A methionine on a long helix of the target, an acylphosphatase from an unclassified Methanothrix, lies at the heart of the binding site, where several greasy side chains of a 93-residue minibinder gather around it. The site runs along that helix and across to a glycine-containing loop. All structures here are computed, and every effect on binding comes from a calculation, not an experiment.

Target sequence: MRKIEIDIRGPKVVGVGSRPFLFLNAINLGIGRFFASNATDGVVVRVDGDDADIDRYVELVRSAFPDHAEVDGIEVADYEGKVMEASLFLQLLQLEMIEICTSALLRRREQEPSSP

Starting binder: SKTFKSVQEQLEYVSKKTGVSVSEIKDMLKEFFEAMVELSGIKNDKELAERFQEFMNEQGIDIDLDPNNPSDQKKARVMIAGIILLLLFILNQ

Folding the sequences together gives this model.
Amino acid sequence: MRKIEIDIRGPKVVGVGSRPFLFLNAINLGIGRFFASNATDGVVVRVDGDDADIDRYVELVRSAFPDHAEVDGIEVADYEGKVMEASLFLQLLQLEMIEICTSALLRRREQEPSSP
Amino acid sequence: SKTFKSVQEQLEYVSKKTGVSVSEIKDMLKEFFEAMVELSGIKNDKELAERFQEFMNEQGIDIDLDPNNPSDQKKARVMIAGIILLLLFILNQ
């Protein structure tokens, strides 16, 4: 069992689908503890799992974000904090998506004329 | 941090906070899902990235992609796949 932090830096890394992608690949590898956070210039990922699964996950992340495609770097370090249950992180992603879609609907309504 | 027992509880929480009904929120989630599925079927990676960015920008969601960059084209396909799967988790609850 190993805990790591992956710092994925680059101007093209942050986005709505990046954390769901990183999460699903971790779950598919059997990793049960996962967190990912958007930062100004990248994404920070924290995982806690079996050593072999962690190694496979790092390889996947490096292949998904190739060096010469405006990714400034991928740094991997040992992590000493707690990493939340993957089921809890899924709830965070679900809530965010619900909020994003609801905000989009509200913006459409602001553009529509009211009926008296 | 706050936890929920179900997706329905999350929908009710957002509904109460925003004044948008659960039914309307679900309809919007389905619209996003259908749009992402349609985009995922585009075979040309540049066109996919352009259409994805256009759709998301129309929703007020800034996507920092250069559709002329081959890496960003691949990233767009990955992002679409991630959004589809997340919406499936929500809608199948």

## Round 1

What does K75Q+V78I, in the binder's fourth helix, do?

It is predicted to strengthen binding. Binder Gln75 still rests against target Lys12 and Val13, but trades the lysine's hydrogen bond to the Lys12 backbone for one to Ser18. Binder Ile78, a carbon larger than valine, keeps target Phe21 and also reaches Phe65. Either change could be responsible, and both are carried forward.

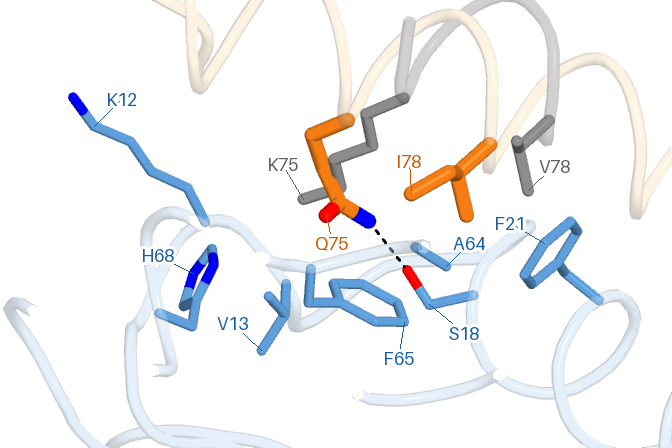
K75Q+V78I near target Lys12, Ser18, Phe21 and Phe65, with old side chains gray, new ones orange and target residues blue. Dashes in these pictures mark polar contacts in a single prediction; the text goes by what most predictions agree on, which may be fewer bonds.

## Round 2

How does Q10L+G82D, in the first and fourth helices, compare with the best design so far?

It comes out behind in the prediction. Binder Leu10 lies against target Gln94, Leu95 and Ile98 but cannot make glutamine's hydrogen bond to the Gln91 backbone. Binder Asp82 puts a charge against target Phe21 and Leu24, where glycine took almost no room. The lost bond or the poorly matched charge may be the cost, and neither change stays.

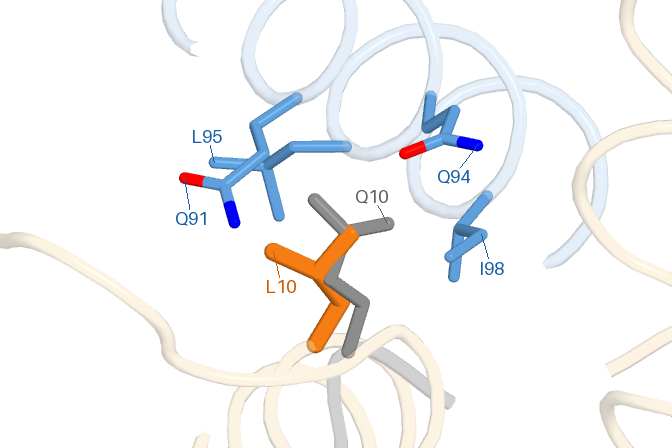
Q10L beside target Gln91, Gln94, Leu95 and Ile98.

## Round 3

What follows from L85E in the fourth helix?

Predicted affinity is about the same. Glutamate leans on target Leu24 as leucine did, presumably through the carbon part of its side chain, so this contact seems not to require a fully nonpolar residue. The binder keeps Leu85.

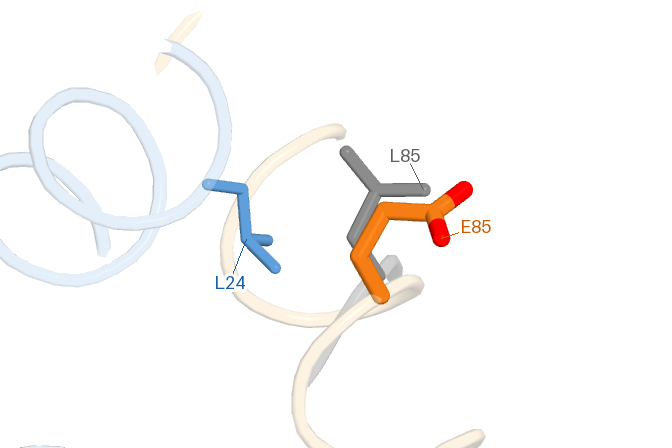
L85E next to target Leu24.

## Round 4

How does the binder fare with F4L+V14Y+L29Y+K74L?

It falls far behind in the prediction, with no reliable placement on the target. Binder Val14 and Leu29, in the first two helices, both meet target Ile98 in the best design so far, and tyrosines may be too bulky there. The changes in the opening loop and fourth helix could also contribute. All are dropped.

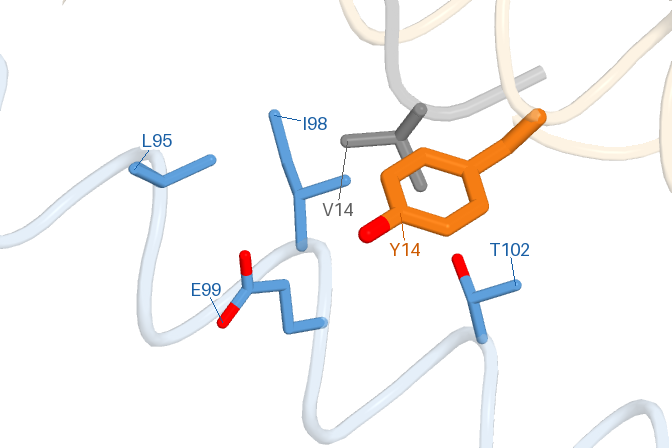
V14Y with target Leu95, Ile98, Glu99 and Thr102.

## Round 5

What is the effect of D66E+K74E+G82K+I83F, in and just before the fourth helix?

Predicted affinity decreases sharply, and the set is discarded. Binder Ile83 spans target Val16, Gly17 and Met97, whereas phenylalanine holds only Met97. Binder Lys82 presses on target Pro20, and neither new glutamate finds a lasting partner. Extra bulk at binder positions 82 and 83 may push the helix away from the target's loop.

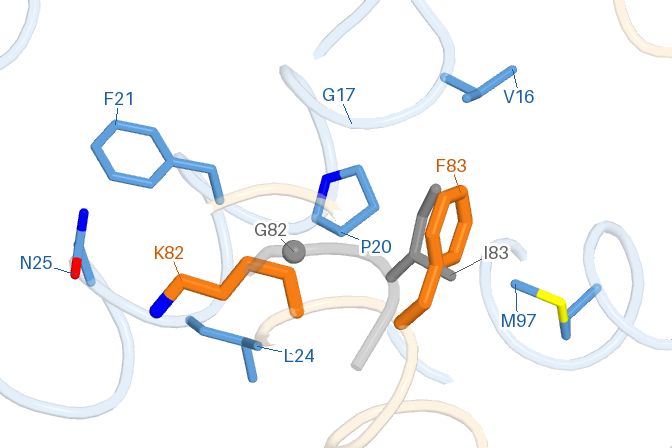
G82K+I83F among target Val16, Gly17, Pro20 and Met97.

## Round 6

Where does F32N+D66E+M79I+G82L leave the design?

It lands far behind in the prediction, and its bound arrangement is uncertain. The set removes the second helix's Phe32 ring, which covers target Cys101 and Ala104, and alters two fourth-helix residues beside target Gly17. Lost nonpolar surface and crowding are both plausible causes. Nothing is kept.

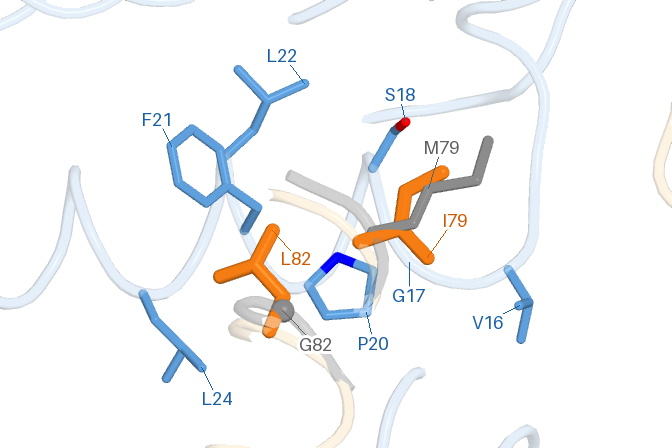
M79I+G82L, overlaid on the earlier design's pose, near target Gly17, Pro20 and Phe21.

## Round 7

Does L11F, in the first helix, make a difference?

Predicted binding is essentially unchanged. The ring meets target Ile98 just as leucine does. Elsewhere, binder Gln10 gains a hydrogen bond to target Gln94, while binder Phe89 leaves target Leu90. There appears to be room for a larger nonpolar residue but no reward, so binder Leu11 stays.

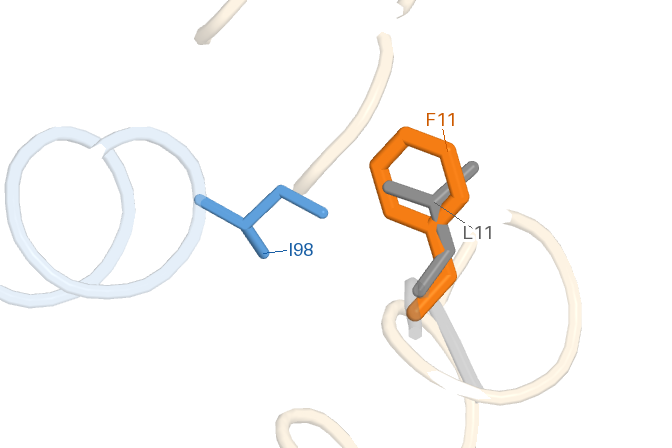
L11F against target Ile98.

## Round 8

What happens with M28R+L87Q, in the second and fourth helices?

The pair is predicted to weaken binding and is set aside. Binder Met28 lies across target Cys101, Ala104, Leu105 and Arg108. Arginine loses Ala104 and brings its positive charge close to Arg108, whose hydrogen bond with binder Gln59 disappears. Binder Gln87 still touches target Met97, but offers a polar group to a greasy partner. Either mismatch could explain the result.

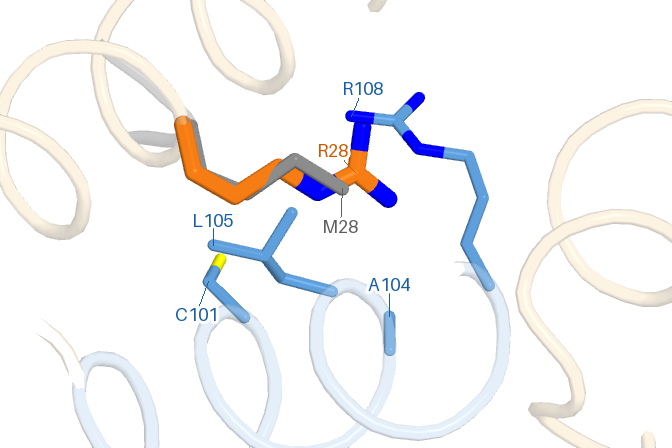
M28R with target Cys101, Ala104, Leu105 and Arg108.

## Round 9

How does L11H+M56P+A81S+L85I, spread over three helices, turn out?

Predicted affinity decreases greatly, and no trustworthy complex emerges. Binder Met56 only grazes target Val16, but it belongs to the third helix, where proline would interrupt backbone hydrogen bonding. A damaged fold is one possible cause, though the other changes cannot be excluded. None goes forward.

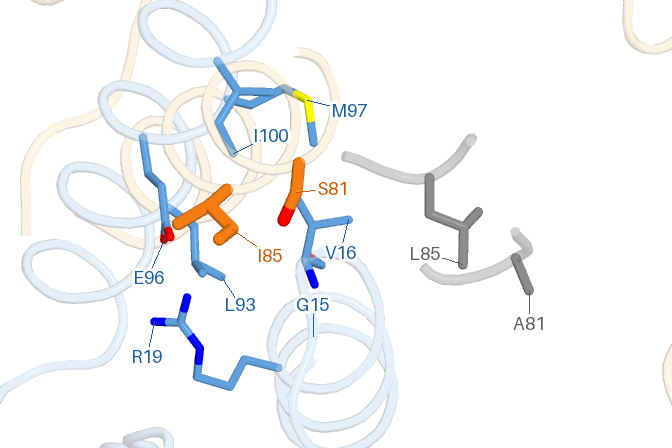
A81S+L85I, superimposed on the earlier design's pose, with target Val16, Arg19, Leu93 and Met97.

## Round 10

What comes of T3N+F32A+I61M+L86H?

This variant comes out far behind in the prediction and is dropped. Its position on the target is unsettled, so only the old contacts offer clues. Binder Leu86 sits among target Pro20, Leu93, Gln94 and Met97, a mostly nonpolar pocket that may suit histidine poorly. Alanine also removes the ring of binder Phe32, and the two loop changes cannot be judged separately.

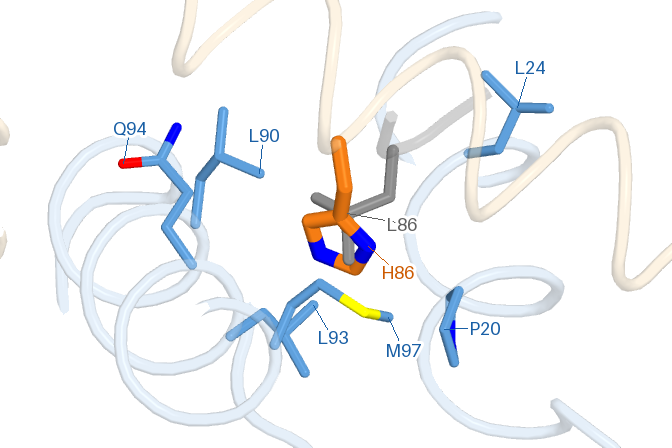
L86H amid target Pro20, Leu93, Gln94 and Met97.

## Round 11

What does M28G do on its own in the second helix?

It is predicted to weaken binding. Methionine's reach across target Cys101, Ala104, Leu105 and Arg108 shrinks to a faint touch on Leu105. This single change suggests that covering the patch matters, although glycine's flexibility may also loosen the helix. Binder Met28 remains.

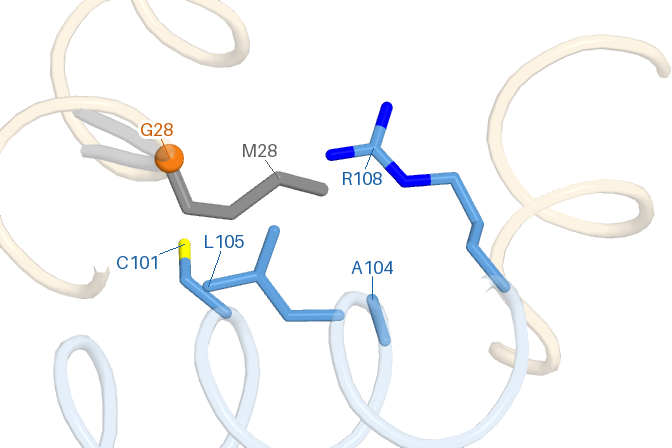
M28G facing target Cys101, Ala104, Leu105 and Arg108.

## Round 12

How does the design respond to V20K+I90V?

Predicted affinity decreases steeply, with no dependable model of the complex. Binder Val20, in the loop after the first helix, normally nestles against target Thr102 and Leu106, while binder Ile90, in the fourth helix, meets target Gln94, Met97 and Ile98. Adding charge to one contact or shortening the other could spoil the fit, and both changes are abandoned.

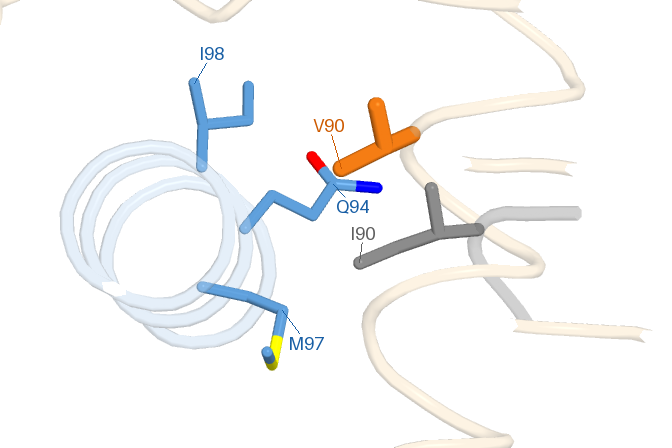
I90V near target Gln94, Met97 and Ile98.

## Round 13

What about L86V in the fourth helix?

It comes out ahead in the prediction and joins the best design so far. Valine keeps the same target partners, Pro20, Leu93, Gln94 and Met97, so local contacts do not explain the gain. Farther off, binder Leu65 reaches target Lys12, and binder Lys74 meets target Ala64 and hydrogen bonds to the Ser63 backbone. The smaller side chain may let the helix settle differently.

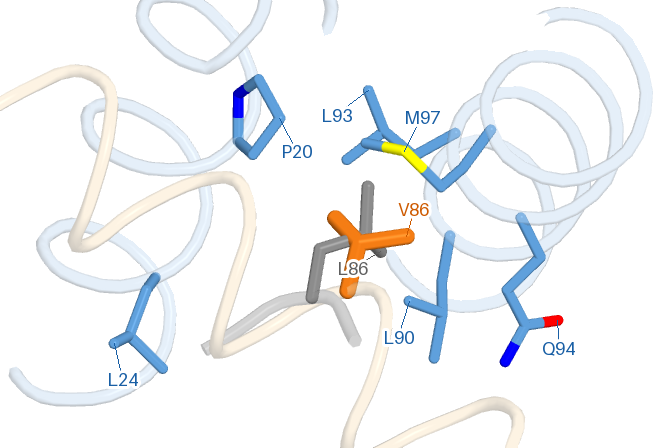
L86V surrounded by target Pro20, Leu93, Gln94 and Met97.

## Round 14

What results from K74R+M79K+V86L+F89I, all in the fourth helix?

Predicted affinity increases, and the whole set is carried forward, including the return to binder Leu86. Where binder Met79 simply rested on target Gly15 and Val16, lysine hydrogen bonds to the backbone of target Lys12, Val13 and Val14, and to Ser18, which binder Gln75 releases. Backbone carbonyl oxygens carry partial negative charge and make natural partners for lysine's ammonium group.

Binder Arg74 keeps only target Pro66, and binder Ile89 merely brushes target Leu90 and Gln94. The new hydrogen bonds therefore look like the likeliest source of the gain, though no variant isolates them.

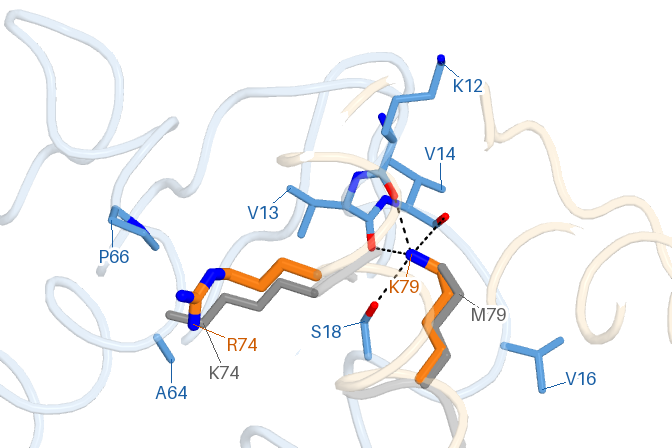
K74R+M79K with target Lys12, Val13, Val14, Ser18 and Pro66.

## Round 15

Where does V14D+F32M+Q75D+I89K stand?

It is predicted to weaken binding greatly and is not kept. In the first helix, binder Asp14 gives up valine's hold on target Ile98 and Thr102. In the fourth, binder Asp75 loses target Lys12, Val13 and Phe65, and binder Lys89 finds no stable partner. Binder Met32 hardly reaches target Cys101. Aspartate is costly to bury, which may help explain why both parts of the site lose contact.

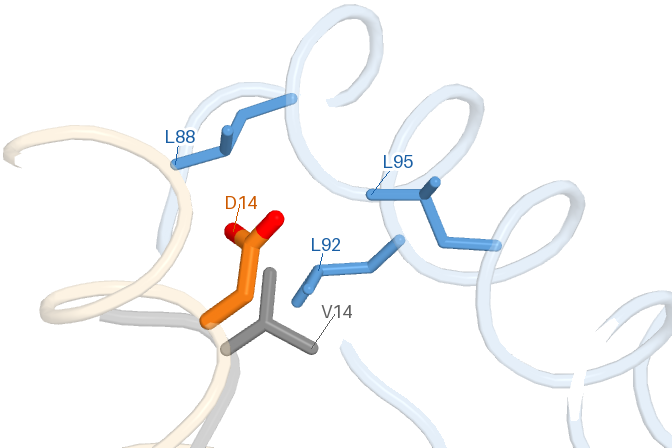
V14D, with the old binder laid onto the new pose, near target Leu88, Leu92 and Leu95.

## Round 16

Does F4K+E31D, in the opening loop and second helix, shift the balance?

The prediction comes out about level. Binder Lys4 loses phenylalanine's contact with target Leu95 and the backbone hydrogen bond to Gln91, and the shorter binder Asp31 no longer forms a salt bridge with target Arg108. These interactions may be worth little, perhaps because water competes for the polar ones. The changes are not adopted.

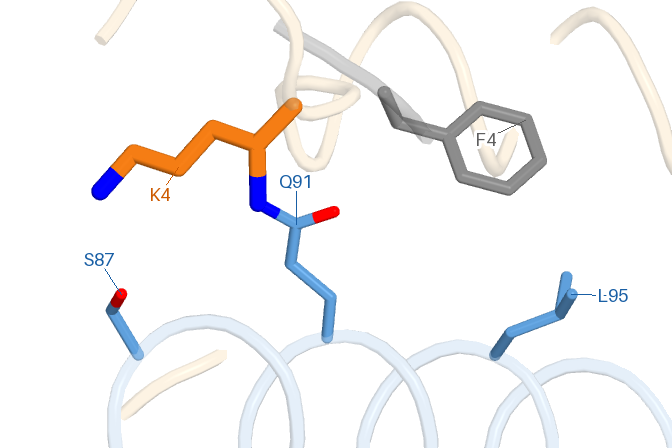
F4K beside target Ser87, Gln91 and Leu95.

## Round 17

And what does F4V do alone?

Predicted affinity holds roughly steady. Valine only skims target Gln91 and leaves Leu95, while binder Ile78 and Lys79 pick up target Ala64 and Val16, respectively. With both lysine and valine tolerated, this loop position seems to contribute little. Binder Phe4 stays.

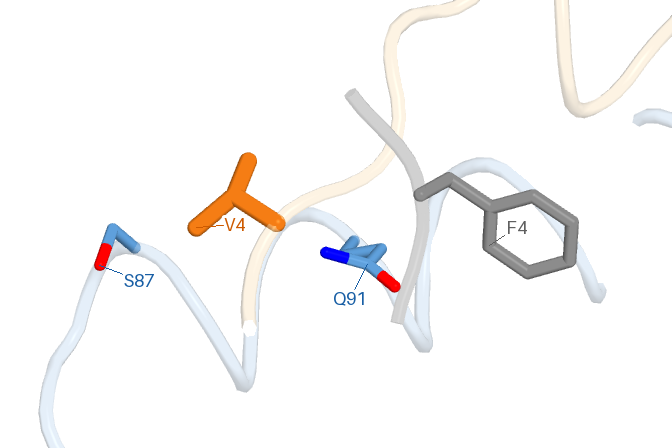
F4V, with the old binder overlaid on the new pose, by target Ser87 and Gln91.

## Round 18

How does M28W fare in the second helix?

It roughly ties with the best design so far in the prediction. Tryptophan covers target Cys101, Leu105 and Arg108 and hydrogen bonds to the Cys101 backbone. However, contact with target Ala104 goes, as do the hydrogen bonds from binder Gln59 to target Arg108 and from binder Lys79 to target Val14. Gains and losses may cancel, and methionine is retained.

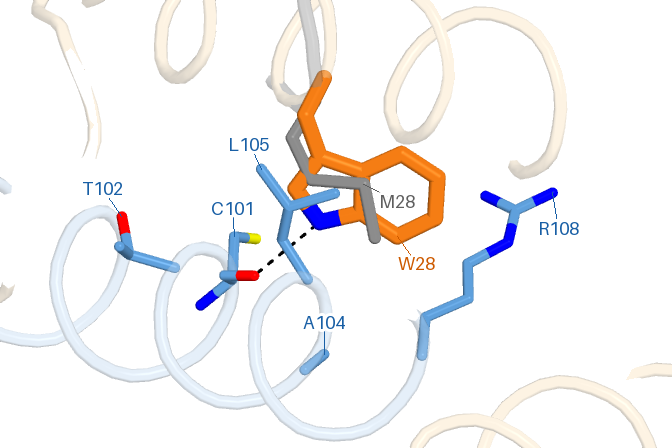
M28W alongside target Cys101, Ala104, Leu105 and Arg108.

## Round 19

What does I63F+I83Y, in a loop and the fourth helix, bring?

Predicted affinity decreases, so the pair is left out. Binder Phe63 has no lasting target contact, while binder Tyr83 keeps target Val16, Gly17 and Met97. Around them, binder Leu29 and Phe32 gain target Met97, but binder Met56, Lys79 and Ile90 lose target Val16, Gly15 and Ile98, respectively. The larger rings may disturb their neighbors' fit.

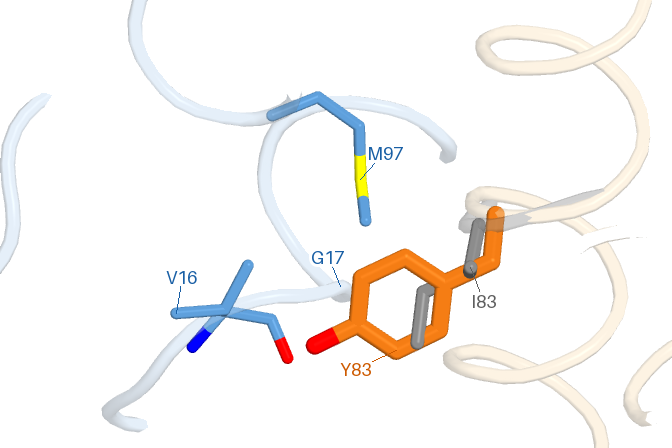
I83Y against target Val16, Gly17 and Met97.

## The resulting design

Which design is best overall?

The one from round 14, which comes out far ahead of the start in the prediction and has a confidently modelled interface. It differs from the start by K74R+K75Q+V78I+M79K+F89I, all in the fourth helix.

Final binder: SKTFKSVQEQLEYVSKKTGVSVSEIKDMLKEFFEAMVELSGIKNDKELAERFQEFMNEQGIDIDLDPNNPSDQRQARIKIAGIILLLLIILNQ

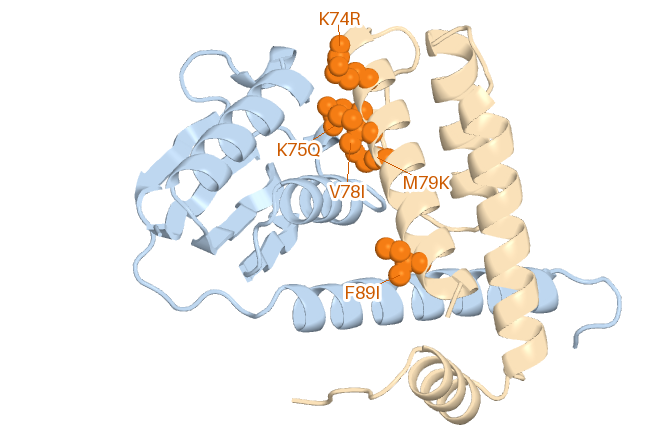
The final complex, with the target pale blue, the binder pale orange and side chains that differ from the start as orange spheres.

What does this target want from a binder?

Along the target's long helix, the predictions favor a continuous nonpolar surface. Binder Ile83, Leu86, Leu87 and Ile90 surround target Met97, with valine also suiting position 86. Binder Val14, Val20, Met28, Leu29 and Phe32 cover the stretch from target Ile98 to Leu106, and position 28 does best with a sizable uncharged residue, methionine or tryptophan. Around the target's loop, the favored combination has binder Lys79 donating hydrogen bonds to the backbone, Gln75 beside it, and Ile78 against target Phe21 and Phe65.

Binder positions 4, 11, 31 and 85 tolerate the replacements tried, with no predicted gain. The predictions disfavor glycine at binder position 28. On the less certain evidence of combined changes, they also disfavor charged or polar residues in the nonpolar surface, anything larger than glycine at 82, aromatic rings at 83, loss of the ring at 32, and proline within a helix.